# Fitting a minibinder to a Paenibacillus metallopeptidase

A tyrosine on a surface loop marks this site on an M24 family metallopeptidase from Paenibacillus. The starting minibinder, 67 residues long, lays a helix against that ring and pairs a strand with one of the target's own. All structures and outcomes here are computed, and none has been checked by experiment.

Target sequence: MRNFGIRQALQPTNQAVRKNDIVTIDLSPVMNSYWGDYARTYIIRNGQALTEYELTQHKSDSEFAIGITTEQLLHHKFMKYVSPDKTFEDVYLYINEIIKQHNYKNLDFSGNLGHTIEFHMEDRQYFEAGNQTTLGEVRLFTFEPHIQRSYGRYGFKKEDIYYFQNDEVVML

Starting binder: MLSDTDMEILEKIIEEARKLAKALANNLENIVVSDDGEPSFTIRLKVGSDELEITVPISVQRIEDDD

Predicted starting complex, target first:
């Protein structure tokens, strides 16, 4: 480190103010006929994505931290609620009610929360009203709530793939 | 219905997607965002003898500063 205090002017700072952004990275991987989905929303402060722990220490970003932690809460609630005998409609109704109770809205037009991963994309089934398929009848499903706080400014998305192993839900 | 072999392949695909997401998040200064639009690009990676293709739409929401 240069000794800035010895008879030299303060080292000029020419660093631009770094952008503060919310970035959703949504990935659609394909290899041969296999396909999947993965998404995360990141909070960028001073050009760096905040970790989960750093979010808890950044009090000026309350909408950001709450949005990220609400996504985590929804995935936690989802994992505790699902079982092979639940239907896709059961999950749709349950999770959308929780979103509403936390004063969030689902940004998906139909309130969808995700879909199955089938060999062919066109065979996808969705978490939606009327879908009486049980979760145990399919192998893989996404959970991808896309939410915004009522009267909030920013949207948040978190997408993971889940399946049952010995009747226990597991994230892929 | 997907087989156990299919599941193993999908696990590898998703693992590579997670690695890419972390790499992108840690290198955002190298991602070009030309407008408030949603840039999308495709990355091709080798996984053994196969080619993994990942389409990456990125959505940016500007945080408003008061200065």
């Amino acid at each position: 480190m240069r000794n800035f205090g010895i008879r030299q002017a303060l080292q000029p700072t020419n660093q631009a103010v770094r952008k503060n952004d919310i970035v959703t990275i949504d990935l659609s991987p394909v290899m041969n006929s296999y396909w999947g989905d993965y998404a995360r929303t990141y909070i960028i402060r001073n050009g760096q994505a905040l970790t989960e722990y750093e979010l808890t220490q950044h009090k000026s970003d309350s909408e950001f931290a709450i949005g990220i932690t609400t996504e985590q809460l929804l995935h936690h609630k989802f994992m505790k609620y699902v079982s092979p005998d639940k239907t896709f409609e059961d999950v749709y109704l349950y999770i959308n009610e929780i979103i509403k109770q936390h004063n969030y809205k689902n940004l998906d037009f139909s309130g969808n929360l995700g879909h199955t991963i089938e060999f062919h994309m066109e065979d996808r089934q969705y978490f939606e009203a009327g879908n009486q398929t049980t979760l145990g009848e399919v192998r893989l499903f996404t959970f991808e709530p896309h939410i915004q706080r009522s009267y909030g400014r920013y949207g948040f998305k978190k997408e993971d793939i889940y399946y049952f192993q010995n009747d226990e839900v597991v994230m892929l | 219905m997907l087989s156990d072999t299919d599941m193993e392949i999908l696990e590898k695909i998703i693992e590579e997607a997670r690695k890419l997401a972390k790499a992108l998040a840690n290198n955002l200064e190298n991602i070009v965002v030309s407008d408030d639009g949603e840039p999308s690009f495709t990355i091709r990676l080798k996984v053994g003898s196969d080619e993994l293709e990942i389409t990456v739409p990125i959505s940016v929401q500007r945080i408003e500063d008061d200065d």

The tyrosine is the target's Tyr34. Each candidate adds substitutions to the best design so far and is compared with it. Because substitutions come in groups, explanations for their outcomes are inferences.

## The strand's tip and the helix face

Would Q61R with I63K likely compromise the binder's hold on the target?

Prediction: Yes, severely. The binder's Gln61 hydrogen-bonds to the backbone of target Ile22 and Gly155, while its Ile63 nestles against target Asn20, Asp21, Ile22 and Phe64. Neither long, positive replacement finds a steady partner and the binder shifts, suggesting that this end of the strand is an anchor.

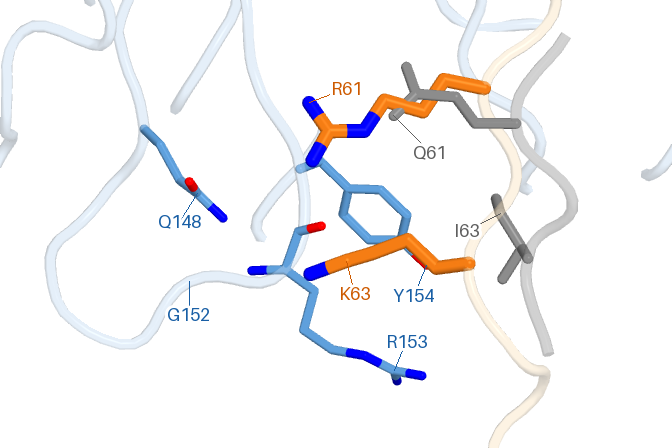
Q61R and I63K near target Arg153 and Tyr154, with the old binder overlaid on the new pose; old side chains are gray, new ones orange and target residues blue. Throughout, dashed lines are the polar contacts of just the one model drawn; the discussion ignores those that don't recur across predictions.

Briefly, what do M7R, I9L, I13E and E53V do to binding?

Prediction: They impair it greatly. No reliable pose emerges, so the new contacts are unknown. The binder's Met7 originally meets target Leu140 and Tyr163, and its Ile13 meets target Pro29, Met31 and Tyr34. Placing charges on these largely nonpolar surfaces is a plausible cause.

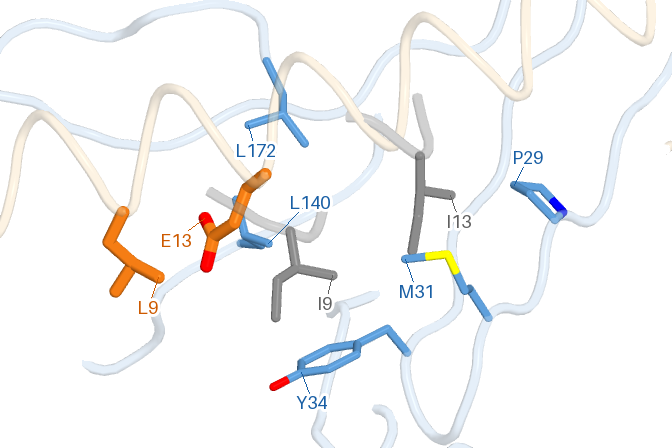
I13E and I9L, overlaid on the earlier design's pose, near target Pro29, Met31 and Tyr34.

Is the candidate with K22I and Q61N an improvement or a regression in binding?

Prediction: A regression. The binder's new Ile22 gains contact with target Tyr42, but its Asn61 only grazes target Ile22, Tyr154 and Gly155, and the pose moves. Asparagine has glutamine's amide on a shorter stem, apparently too short here.

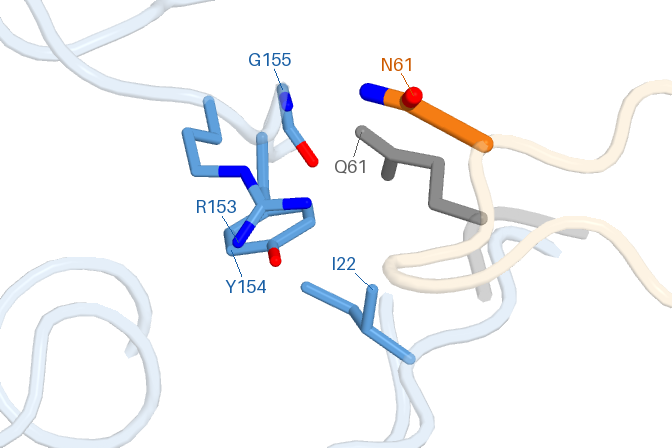
Q61N beside target Ile22, Tyr154 and Gly155.

Would M7W with E11N hurt the binder's grip?

Prediction: Yes, it would weaken. In the helix, Trp7 reaches target Leu172, which the binder's shortened Asn11 now hardly meets. Target Arg139 loses its contact with position 7 and its bonds to binder Leu2 and Asp4, so the bulky ring may unsettle the start of the chain.

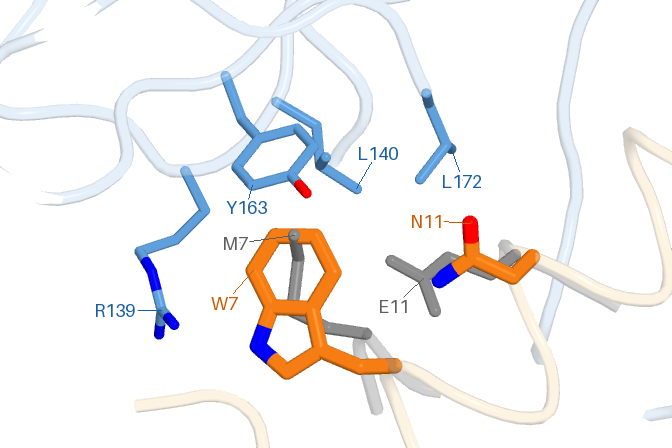
M7W and E11N among target Arg139, Leu140, Tyr163 and Leu172.

After L2I, L24I, L28Y and Q61A, how well does the binder bind?

Prediction: Probably less well. Both isoleucines keep the leucines' contacts, and the binder's Tyr28 adds several, including a hydrogen bond to target Asp21. Yet its Ala61 has no lasting partner, and the pose shifts, as with the other replacements of that glutamine.

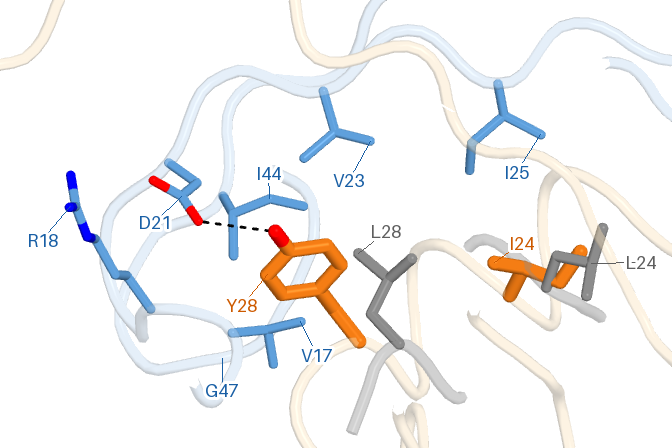
L28Y and L24I near target Val17, Asp21, Val23, Ile25 and Ile44.

Stronger or weaker: which describes binding with A17P, L28E, L52E and E64H?

Prediction: Much weaker. The binder's Leu28 rests on target Ile44 and its Leu52 on target Pro29 and Met31; glutamates keep none of this nonpolar contact. Its His64 gives up a salt bridge to target Arg153. Its Pro17 touches target Leu27 and Tyr38, but proline tends to disrupt a helix.

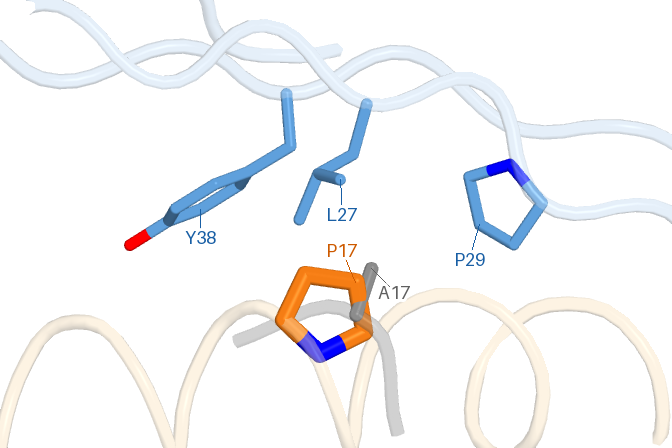
A17P next to target Leu27, Pro29 and Tyr38.

## Along the helix

Would L10Y with R18K likely compromise the binder's hold?

Prediction: Unlikely; the hold would probably tighten. The binder's Leu10 touches only target Tyr34, whereas tyrosine also reaches target Ile117 and Leu140. Its Lys18 preserves arginine's contact with target Tyr38 and hydrogen bond to the backbone of target Leu172. The ring's wider reach is thus the likelier explanation, though untested alone. Both substitutions carry forward.

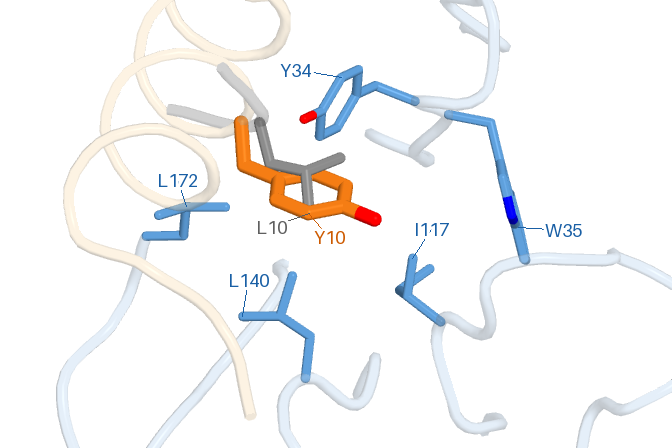
L10Y among target Tyr34, Ile117 and Leu140.

In short, how do L2E, K18E, I31K and V56I affect binding?

Prediction: They impair it. The binder's Glu2 leaves target Arg139 and Leu140, and its Glu18 drops the hydrogen bond to target Leu172. That residue ends the chain, where a carboxylate would favor a positive neighbor. Binder Ile56 stays on target Leu27, and a new backbone bond from binder Lys31 to target Val17 evidently cannot compensate.

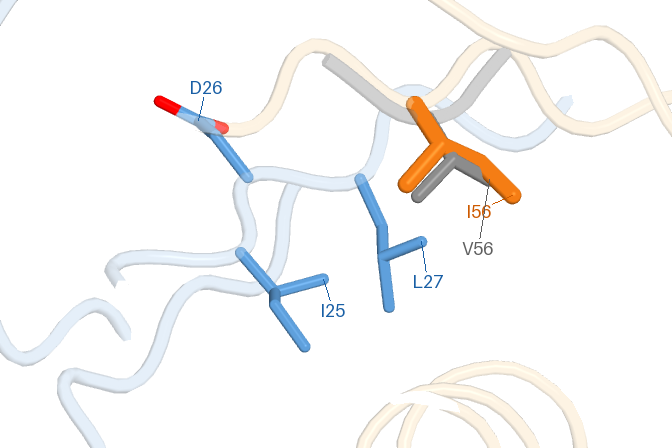
V56I beside target Ile25, Asp26 and Leu27.

For binding, do L28A, E29M, E51V and D66G make an improvement or a regression?

Prediction: An improvement. At the helix's end, Glu29 scarcely meets the target, while methionine lies against target Arg18, Lys19 and Gly47. The binder's smaller Ala28 retains only target Ile44, perhaps letting the next loop settle, since binder Val33 gains a backbone bond to target Gln15. Binder Val51 remains peripheral, and Gly66 forfeits a salt bridge to target Arg153. All four carry forward, with the credit undivided.

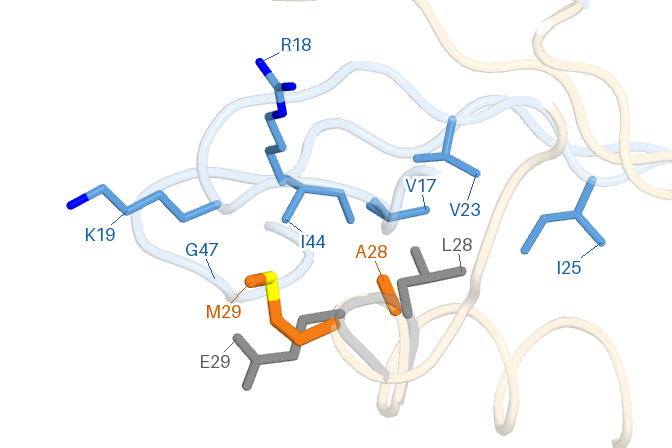
E29M and L28A near target Arg18, Lys19, Ile44 and Gly47.

## The pairing strand and its surroundings

Would I58A with E64R hurt the binder's grip?

Prediction: Yes, considerably. The binder's Arg64 keeps glutamate's contacts but brings a positive charge beside target Arg153, suggesting repulsion. Its Ile58 only brushes the target, although trimming it to alanine could cost the strand internal support.

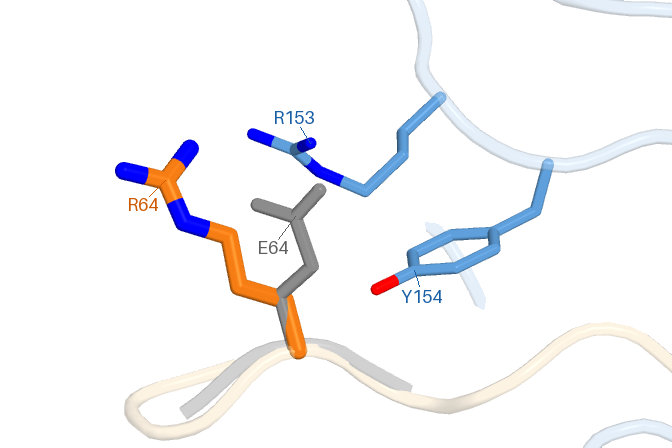
E64R beside target Arg153 and Tyr154.

How well does the binder bind after E11Q, K22R, L52F and E53Q?

Prediction: Probably less well than before. Three substitutions leave their own contacts unchanged. The binder's Leu52, however, spans target Pro29, Val30 and Met31, and phenylalanine keeps only Met31. A flat ring may fit this stretch less closely than a branched side chain.

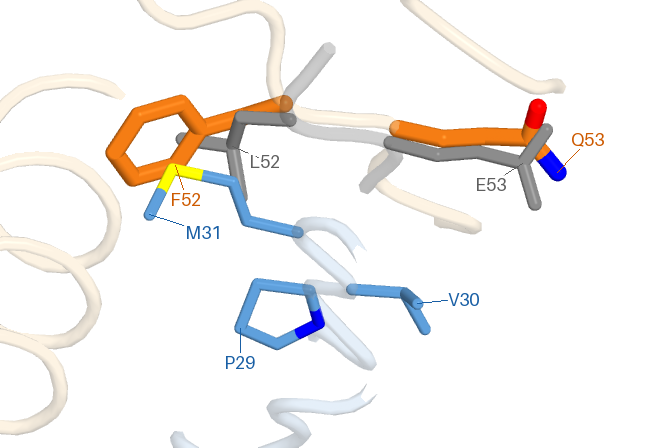
L52F and E53Q along target Pro29, Val30 and Met31.

Is binding stronger or weaker with I54L and S59N?

Prediction: Weaker. The binder's Leu54 still covers target Leu27 and Pro29. Its Asn59 keeps the backbone pairing with target Thr24 and adds contacts with target Leu10 and Gln11. These local changes do not explain the decline, though the helix loses touch with target Trp35 and Ile44.

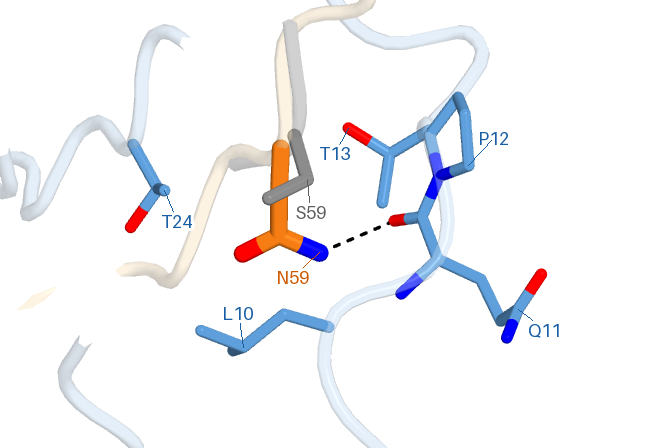
S59N near target Leu10, Gln11 and Thr24.

Are E11D, A25T, S34A and D50A likely to compromise the hold?

Prediction: Yes, they likely loosen it. The binder's Thr25 gains a hydrogen bond to target Tyr42, but its Ala50 cannot make aspartate's bond to target Asn32. Contacts at the other two positions are unchanged. Threonine and aspartate also favor helices less than the residues they replace, which may add to the cost.

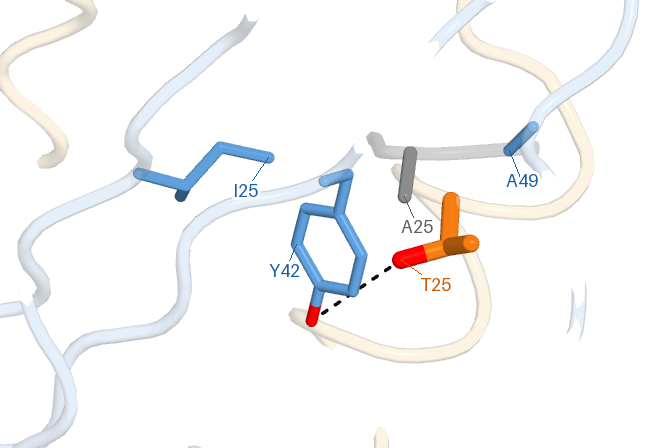
A25T near target Ile25, Tyr42 and Ala49.

Briefly, what is the effect of M29S and V56T on binding?

Prediction: Binding suffers. Serine is too short to reproduce binder Met29's contacts with target Arg18 and Lys19. The binder's Thr56 still meets target Leu27 but brings a hydroxyl to a greasy partner. Either could contribute, and the first fits methionine being useful here.

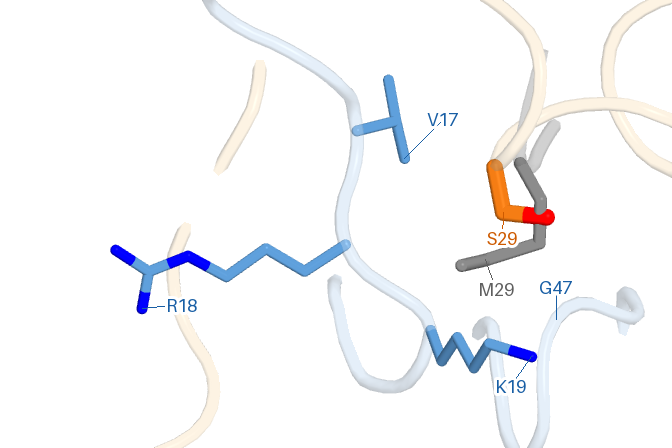
M29S near target Val17, Arg18, Lys19 and Gly47.

## Both ends of the strand

Does the candidate with M7F, D50Y, E53I and I63N improve or regress in binding?

Prediction: It regresses. The binder's Phe7 trades target Leu140 for Leu172, and its Tyr50 loses the hydrogen bond to target Asn32. Its Ile53 keeps the strand pairing. Its Asn63 forms hydrogen bonds but no longer leans on target Ile22 or Arg45, leaving several plausible causes.

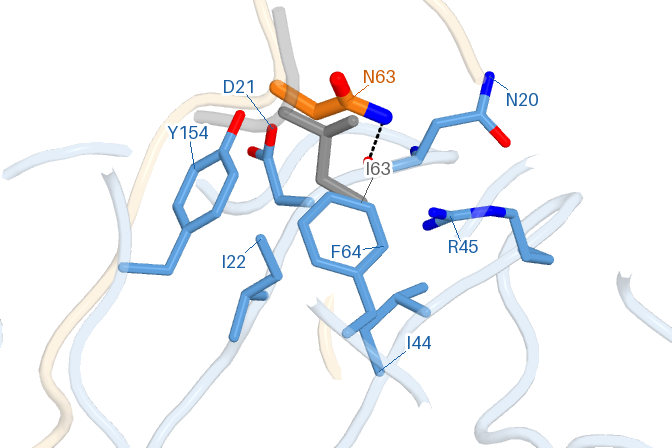
I63N among target Asn20, Asp21, Ile22 and Phe64.

Would S59T with I63T hurt the grip?

Prediction: No, binding should hold steady. The binder's Thr59 preserves the pairing with target Thr24. Its Thr63, branched like isoleucine, stays against target Asp21 and Ile22 while hydrogen-bonding to the backbone of target Asn20. Shape may matter more than polarity here. With no clear gain, neither substitution is kept.

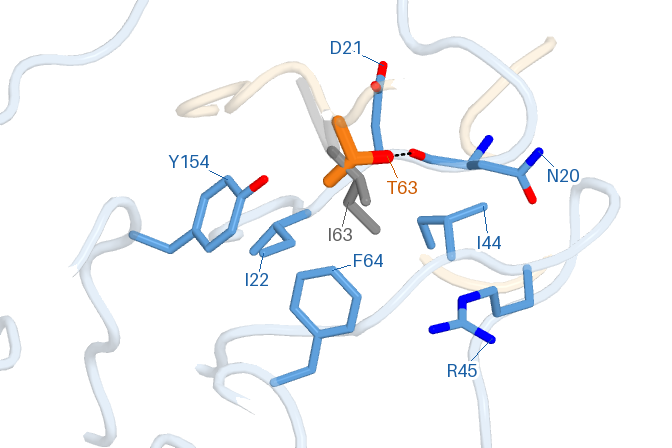
I63T among target Asn20, Asp21, Ile22, Phe64 and Tyr154.

After I14T, V32T, V51T and R62F, how well does the binder bind?

Prediction: Probably far less well. The binder's Thr14 loses isoleucine's contacts with target Gly36 and Ile161, and its Phe62 cannot make arginine's salt bridge to target Asp21 or hydrogen bond to target Gln15. Its Thr32 lets go of target Asn14, while position 51 stays marginal. Helix and strand appear to lose support together.

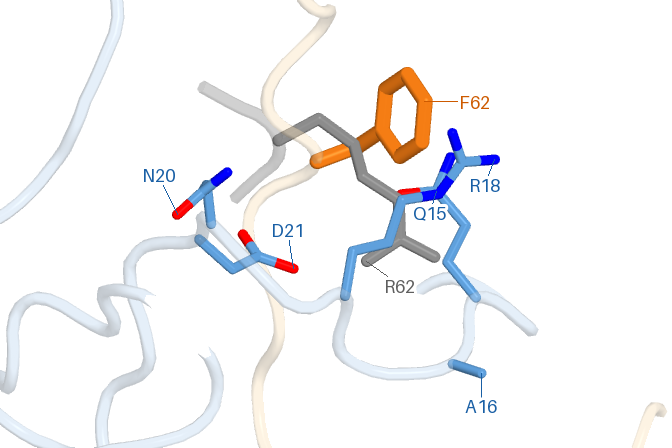
R62F near target Gln15, Arg18 and Asp21.

Which word fits binding with L2E and L52F: stronger or weaker?

Prediction: Weaker. The binder's Glu2 touches target Arg139 without forming a salt bridge, and loses both target Leu140 and the backbone hydrogen bond. Its Phe52 again meets only target Met31. Both substitutions have appeared in other weakened candidates, which supports leucine at each position without separating their effects.

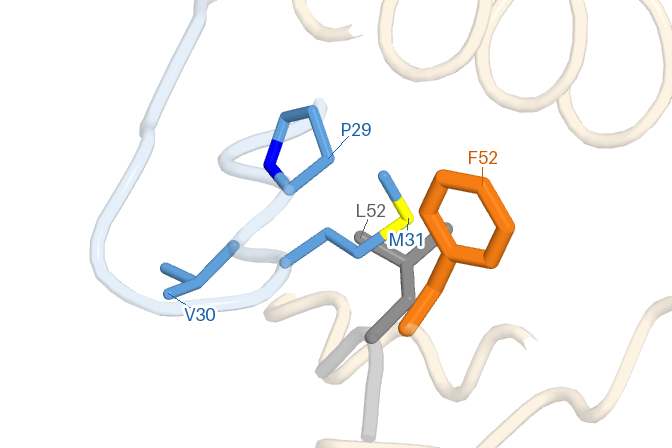
L52F beside target Pro29, Val30 and Met31.

## What this target wants from a binder

The best design overall carries L10Y, R18K, L28A, E29M, E51V and D66G. It has a confidently modelled interface and is predicted to bind far better than the starting binder.

Final binder: MLSDTDMEIYEKIIEEAKKLAKALANNAMNIVVSDDGEPSFTIRLKVGSDVLEITVPISVQRIEDGD

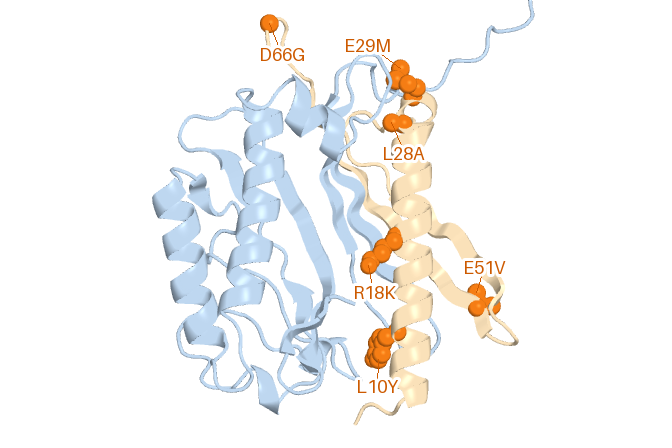
The final complex, with the target pale blue, the binder pale orange and side chains that differ from the start as orange spheres.

The predictions favor a largely nonpolar helix face. On the binder, that means Leu2 and Met7 against target Leu140, Tyr10 spanning target Tyr34, Ile117 and Leu140, and isoleucines at 13 and 14. Farther along, they favor a positive side chain at 18 near the target's chain end, and a small residue at 28 together with methionine at 29.

The binder's strand should keep its backbone pairing with the target from Ile22 to Val30. Its favored side chains are Asp50 for target Asn32, Leu52 and Ile54 over target Pro29, Val56 on target Leu27, Gln61 reaching target Gly155, and Arg62 opposite target Asp21. Position 63 appears to accept isoleucine or threonine.

The predictions disfavor charges on the nonpolar patches, aromatic rings at binder positions 7 and 52, a positive charge facing target Arg153, and each tested replacement of binder Gln61. Extra contacts alone are a poor guide, since several candidates gain them and are still predicted to bind less well.